Designing a minibinder for a HEPN domain protein

Our target was a HEPN domain-containing protein from Anaerolineae, and this sequence may represent just one domain of it: MNAESDFEIWIDHAEDDANAAGKLLRGKKPSIYGACFHAQQCAEKYMKALLVVKGKRFPMIHDLVTINDLLQRAGINMEVSENDLGLLSSYAVRARYSGEHPEMEDAKEAIQIAKTIRKFSRTFLELK

The site was a mostly helical surface with adjoining loops, and the starting design was this 67-residue minibinder: MSAEKIRKLKSYLSRLKVLYDENEDNPEIQKKIKKLAEKYKKALETGDENFIEFSNLDEMAEWLKSQ

In silico complex, binder last:
């Protein structure tokens, strides 16, 4: 176990995901799905860090709508819509079940939603 | 099935995982949770869009208690 607190480990990994999402969109052959995936992972890890700081336990879940339900129970109210959270959670699932594949605009939206969550979370955690 | 309905079913299953964990000492509620989870899993498998919907975790929890 390193000397970092549990929530700081989540933040470190979330920052890796934020960087990956940006890089995956800017290459010569952008990875739309990869950018969406890492944007979702960034958001998930920040939201779980908030639960950890509030001393809340949670099962292994990845659905941002459910995680946000738990945050609201803990008194944390992000100004991010359920629709945006659901979209961010679902990009891989949408491609698999509906035949709809994410497009560049979906990846840009996913990154923007993740940035909103990142900004809120860092402010809440008093990080720079 | 529409992407929105698939998204809802996945979220409902996720909510049920939370509720199952929260009710570890209540077998009667856990049985109801398992039944609802099986209905959602079946809906995903078959594309059946006629499933009960909830606005949030607490609404689902209250409904389960009332069954």
């Amino acid at each position: 176990m390193n000397a970092e607190s549990d929530f700081e480990i989540w933040i470190d990994h979330a920052e890796d995901d934020a960087n990956a999402a940006g890089k995956l969109l800017r290459g010569k052959k952008p990875s739309i799905y990869g950018a969406c995936f890492h944007a979702q992972q960034c958001a998930e890890k920040y939201m779980k860090a908030l639960l950890v700081v509030k001393g809340k336990r949670f099962p292994m879940i990845h659905d941002l709508v459910t995680i946000n339900d738990l945050l609201q129970r803990a008194g944390i109210n992000m100004e991010v819509s359920e629709n945006d959270l659901g979209l961010l959670s679902s990009y891989a699932v949408r491609a698999r079940y509906s035949g709809e594949h994410p497009e560049m605009e979906d990846a840009k939206e996913a990154i923007q939603i993740a940035k909103t969550i990142r900004k809120f979370s860092r402010t809440f955690l008093e990080l720079k | 099935m529409s992407a929105e309905k698939i998204r809802k079913l996945k979220s409902y299953l996720s909510r049920l995982k939370v509720l199952y964990d929260e009710n570890e000492d209540n077998p009667e509620i856990q049985k109801k949770i398992k039944k609802l989870a099986e209905k959602y899993k079946k809906a995903l498998e078959t594309g059946d869009e006629n499933f009960i919907e909830f606005s949030n975790l607490d609404e689902m929890a209250e409904w389960l208690k009332s069954q």

On the target, a loop carrying Pro59, Ile61 and Asp63 led into a helix bearing Val65, Thr66, Asp69, Leu70 and Arg73. Alongside lay a helical stretch that included Gly86, Ser90, Val93, Arg94 and Tyr97.

Each trial made one mutation in the best design so far, which I'll call the parent. Every structure and outcome here came from computation, and none was measured in an experiment.

We began with D58P, in the binder's third helix, where Asp58 formed a salt bridge with the target's Arg73. Taken on its own, the mutation was predicted to disfavor binding strongly. The variant could not be placed on the target with confidence. Proline removes the charge and constrains the backbone, and either change may have been responsible.

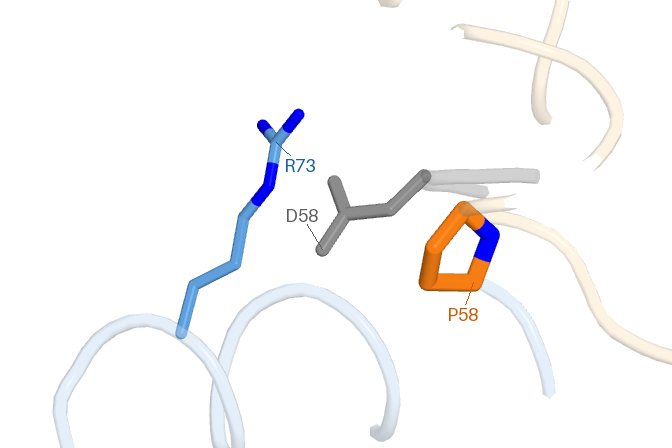
D58P is overlaid on the parent's pose near target Arg73, with the old side chain gray, the new one orange and the target's residues blue. The close-ups each come from a single predicted structure, whose polar contacts are dashed; some don't hold up in repeat predictions, and the text doesn't count them.

Next came S11T, in the first helix, where Ser11 made a hydrogen bond to the target's Asp63. Predicted affinity was sharply reduced, and no reliable binding arrangement emerged. Threonine keeps the hydroxyl and adds only a methyl group, so the contacts offered little explanation for such a drop in this parent.

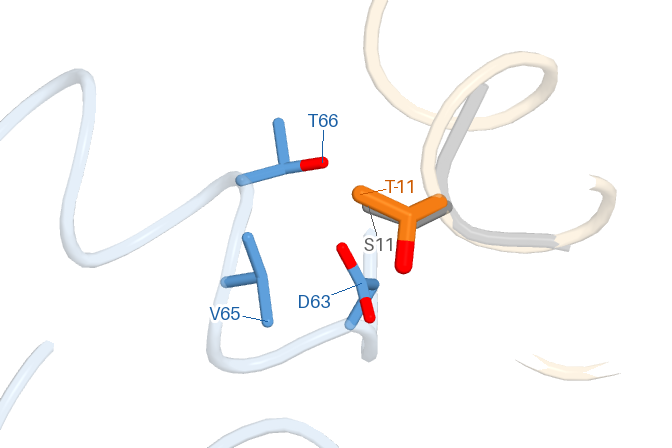
S11T is overlaid on the parent's pose beside target Asp63, Val65 and Thr66.

The third trial, E22D, shortened a first-helix glutamate that was salt-bridged to the target's Arg73. The prediction flagged a possible large loss of affinity and left the binder's position uncertain. Aspartate has the same charge with one less methylene, so it may have lacked the reach.

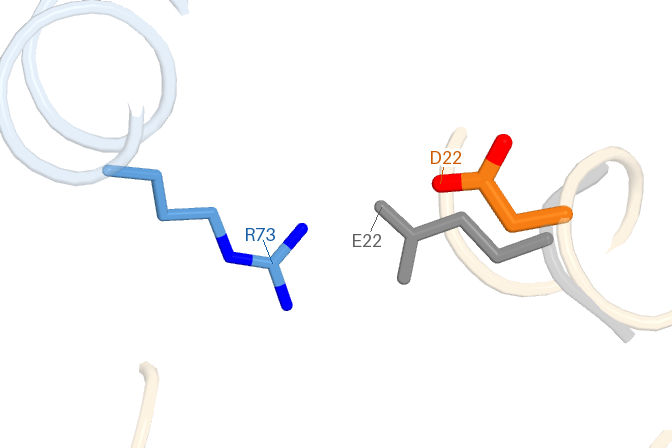
E22D is overlaid on the parent's pose near target Arg73.

K10F replaced a first-helix lysine that only grazed the target's Tyr97. The variant's computed affinity rose above the parent's. The new phenylalanine rested against both Val93 and Tyr97 of the target, and its ring probably covered that nonpolar patch better than a flexible, charged side chain could. K10F was carried forward.

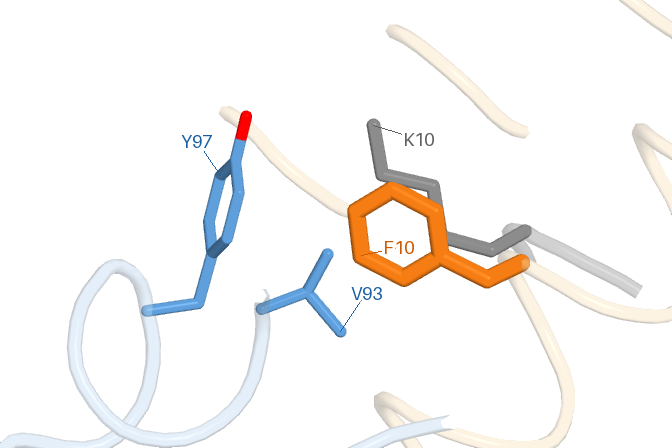
K10F is shown with target Val93 and Tyr97.

One helical turn along, S14Q changed a serine that sat against the target's Asp63 and hydrogen-bonded to its Thr66. The modelled grip loosened. Glutamine touched the target's Ile61, Asp63 and Thr66 and bonded to the backbone of His62 and Asp63, but the hydrogen bond to Thr66 was gone. A small side chain may simply have fitted better, and Ser14 stayed.

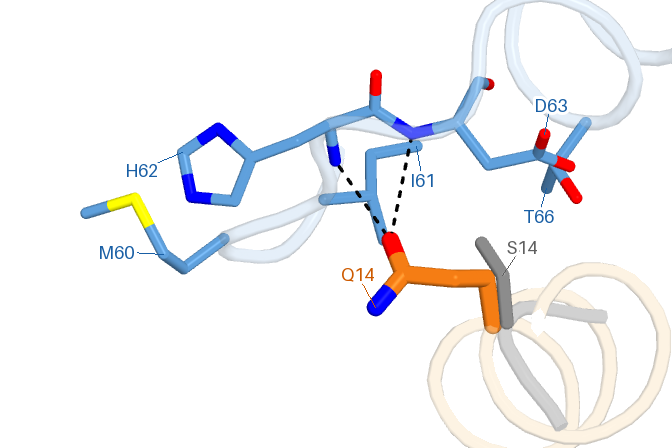
S14Q is shown with target Ile61, His62, Asp63 and Thr66.

Then S11T came up again, now with Phe10 in the binder. Here Ser11 hydrogen-bonded to the target's Asp63 and had a backbone hydrogen bond with its Thr66. Against this parent, the variant won on predicted affinity. Thr11 kept the bond to Asp63 and nestled against the target's Asp63 and Val65, while the binder's Ser14 gained packing with target Thr66. Perhaps Phe10 had steadied the helix enough for the extra methyl to be useful. The same mutation had fared oppositely in two backgrounds, and K10F/S11T became the parent.

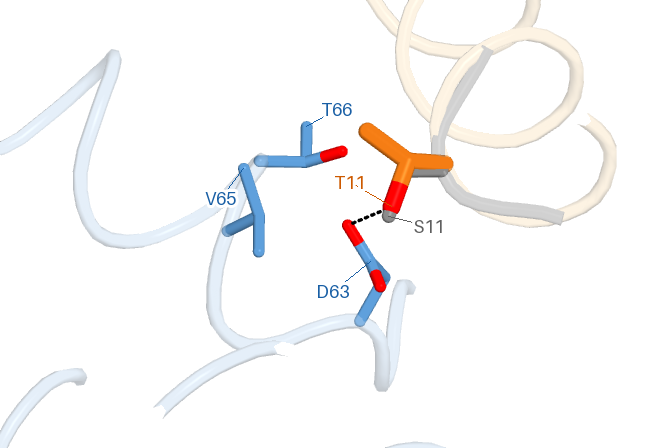
S11T is shown with target Asp63, Val65 and Thr66.

R7T removed a first-helix arginine that lay against the target's Gly86 and Ser90, close to the like charge of its Arg94. By itself, the mutation appeared neutral for predicted binding. Threonine kept both packing contacts without the charge. Any relief from repulsion may have been small or offset by the shorter side chain, and the parent kept Arg7.

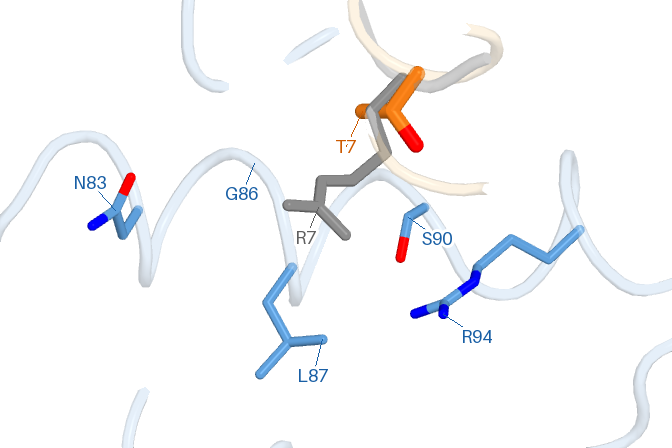
R7T is shown with target Gly86, Ser90 and Arg94.

F10R returned to the binder's Phe10, whose ring lay on the target's Val93 and Tyr97. Computed affinity fell steeply, and the model found no convincing complex. Both lysine and arginine had now trailed phenylalanine here, which suggested that this patch preferred a nonpolar partner to a positive charge.

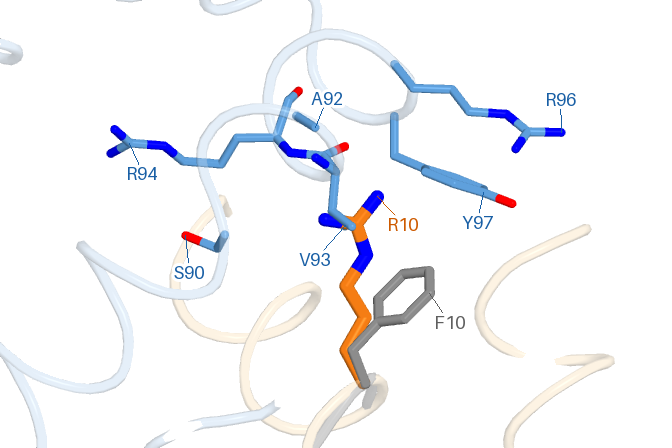
F10R is overlaid on the parent's pose near target Val93, Arg94, Arg96 and Tyr97.

R15P altered the middle of the first helix, where Arg15 leaned on the target's Thr66 and formed a salt bridge with its Asp69. This was flagged as a possible major loss of predicted affinity. There was no trustworthy pose to inspect, but proline cannot form that bridge, and with no backbone amide hydrogen it may also have disrupted the helix.

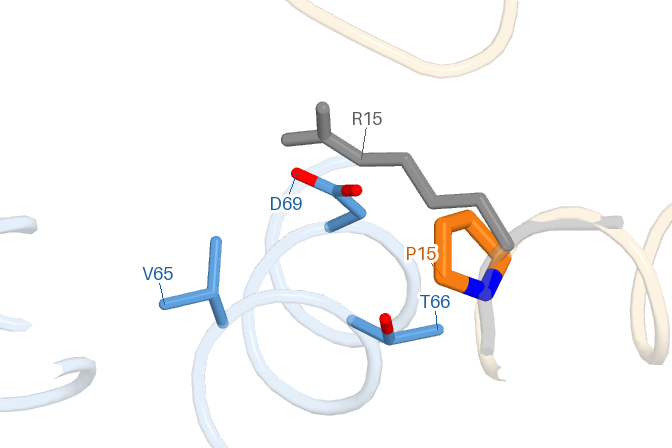
R15P is overlaid on the parent's pose beside target Val65, Thr66 and Asp69.

With E22L, the binder's Glu22, a salt-bridge partner of the target's Arg73, became a leucine. The variant's expected affinity sank below the parent's. Leucine made only glancing contact with the arginine. Together with the aspartate result, this suggested that the position needed both negative charge and length.

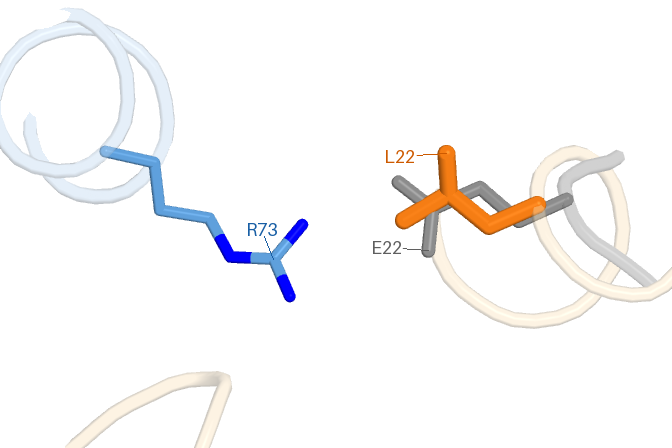
E22L is shown with target Arg73.

M1D changed the binder's first residue, a loop methionine with no consistent contact with the target. The predicted grip neither tightened nor loosened. Aspartate found no lasting partner either, presumably because this end lay outside the interface, and the mutation was not kept.

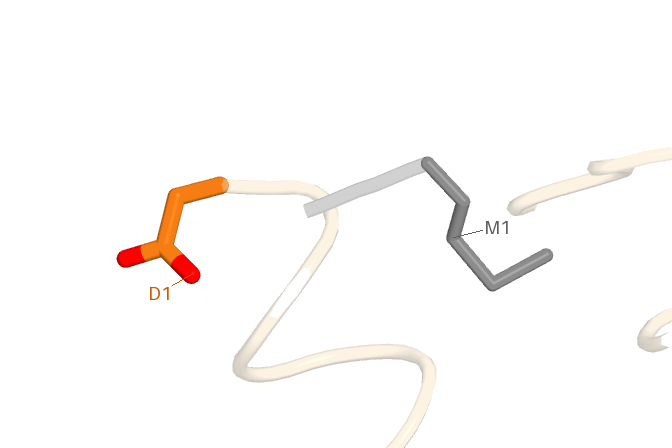
M1D is shown with the old binder overlaid on the new pose and no target residue close enough to draw.

K17R exchanged one positive side chain for another in the first helix, where Lys17 touched the target's Ile61. The variant tied with the parent on modelled affinity. Arginine reached the target's Pro59 as well as Ile61, but the added contact apparently contributed little, so Lys17 remained.

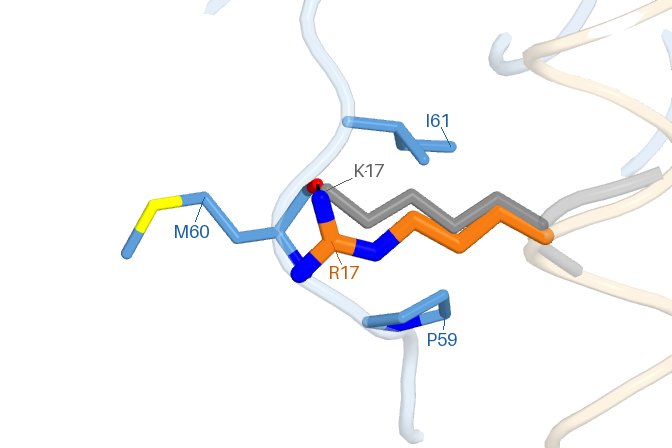
K17R is shown with target Pro59, Met60 and Ile61.

N56K took us to the loop before the binder's third helix, where Asn56 just brushed the target's Asp69. On its own, the mutation was computed to disfavor binding heavily, and the variant had no dependable placement. So faint a contact did not explain this. Asparagine may have helped shape the loop, though that is a guess.

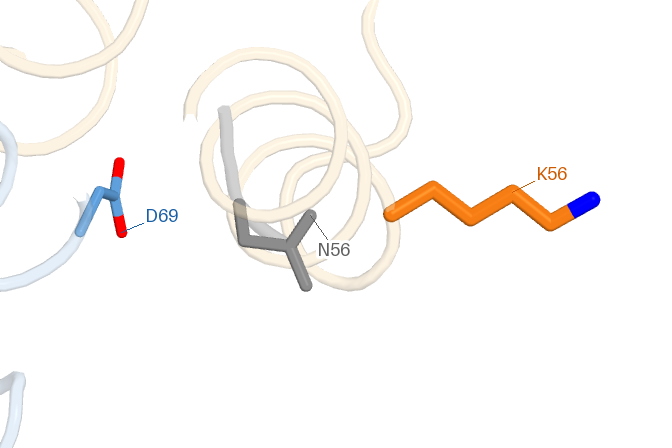
N56K is overlaid on the parent's pose near target Asp69.

Back in the first helix, V18Q replaced a valine that sat among the target's Pro59, Ile61 and Leu70. Predicted affinity was greatly reduced, with no clear way for the proteins to fit together. Those neighbors are all nonpolar, so a longer side chain ending in an amide probably found neither room nor hydrogen-bond partners.

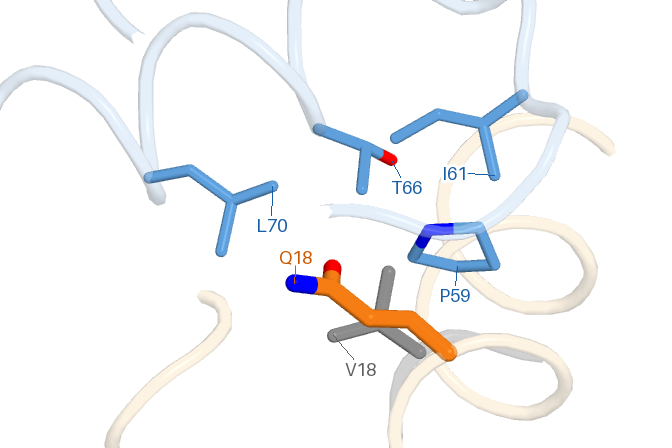
V18Q is overlaid on the parent's pose among target Pro59, Ile61, Thr66 and Leu70.

D58E lengthened the binder's Asp58, which paired with the target's Arg73. The prediction pointed to little or no change in affinity. Glutamate preserved the salt bridge, although the binder's Leu57 lost its backbone hydrogen bond with target Asp69 and its packing against Arg73. Either acid seemed able to serve here, and the parent retained aspartate.

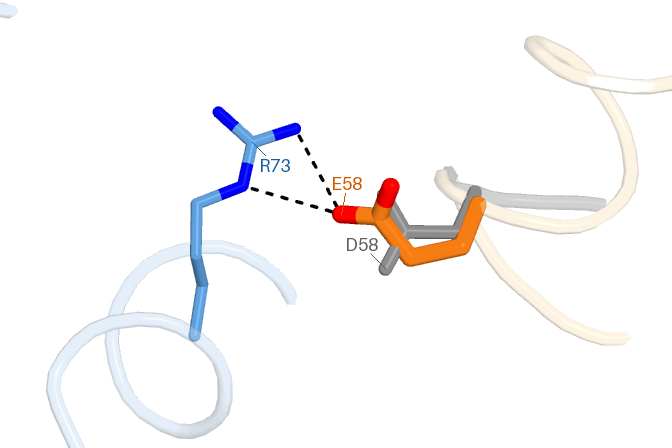
D58E is shown with target Arg73.

Next door, L57S changed the third-helix leucine that lay across the target's Asp69 and Arg73 and had a backbone hydrogen bond with Asp69. The modelled grip loosened a great deal. Serine scarcely reached either residue, and the binder's Asp58 lost its salt bridge to Arg73 as well. Leucine's bulk had probably helped hold this part of the interface in place.

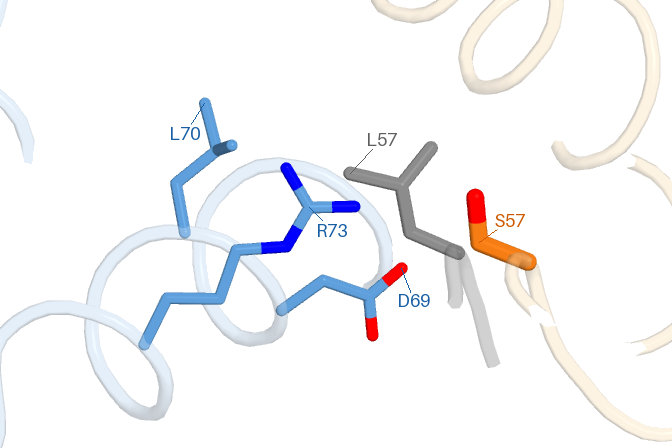
L57S is shown with target Asp69, Leu70 and Arg73.

L19F enlarged a first-helix leucine that had only marginal contact with the target's Arg73. Against the parent, the variant lost on predicted affinity. Phenylalanine's contact was just as marginal, while the binder lost both the Leu57 backbone bond with target Asp69 and the Asp58 bridge to target Arg73. The ring may have nudged the third helix out of position.

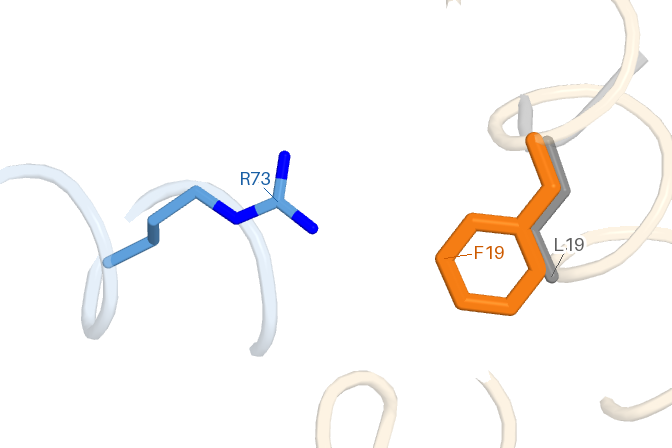
L19F is shown with target Arg73.

R15M revisited the binder's Arg15, which rested on the target's Thr66 and paired with its Asp69. Taken alone, this mutation appeared strongly unfavorable for predicted binding. Methionine only skimmed the target's Val65, Thr66 and Asp69. Since methionine suits a helix well, the loss of arginine's contacts, especially its salt bridge, was the likeliest cause shared with the proline result.

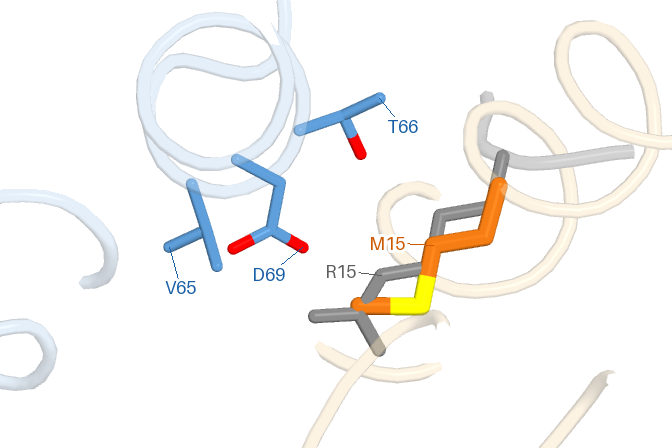
R15M is shown with target Val65, Thr66 and Asp69.

The best design overall was therefore K10F/S11T, which had a confidently modelled interface and was predicted to bind far better than the start. This was its sequence: MSAEKIRKLFTYLSRLKVLYDENEDNPEIQKKIKKLAEKYKKALETGDENFIEFSNLDEMAEWLKSQ

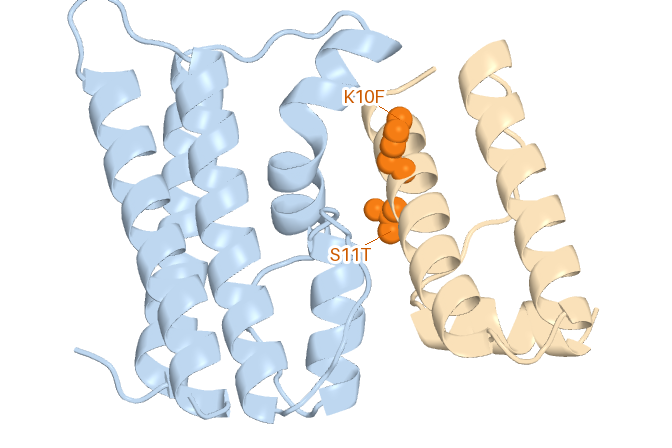
The whole final complex is shown with the target pale blue, the binder pale orange and the side chains that differ from the start as orange spheres.

So what did this target want from a binder? The predictions favored a first helix that matched the surface patch by patch. For the nonpolar patches, that meant an aromatic Phe10 against the target's Val93 and Tyr97, and a compact Val18 among its Pro59, Ile61 and Leu70. Between them, they favored small hydroxyl side chains at binder positions 11 and 14, facing the target's Asp63 and Thr66, with threonine preferred at 11 only once Phe10 was present.

The predictions also favored complementary charges. The binder's Arg15 met the target's Asp69, while the target's Arg73 was best served by glutamate at binder position 22 and either acid at 58, with the bulky Leu57 alongside. Binder positions 1, 7 and 17 tolerated the substitutions tried. The changes to avoid, by these predictions, were proline at 15 or 58, positive charge at 10, glutamine at 14 or 18, a large ring at 19, lysine at 56, a small polar residue at 57, and the loss of any of those salt bridges.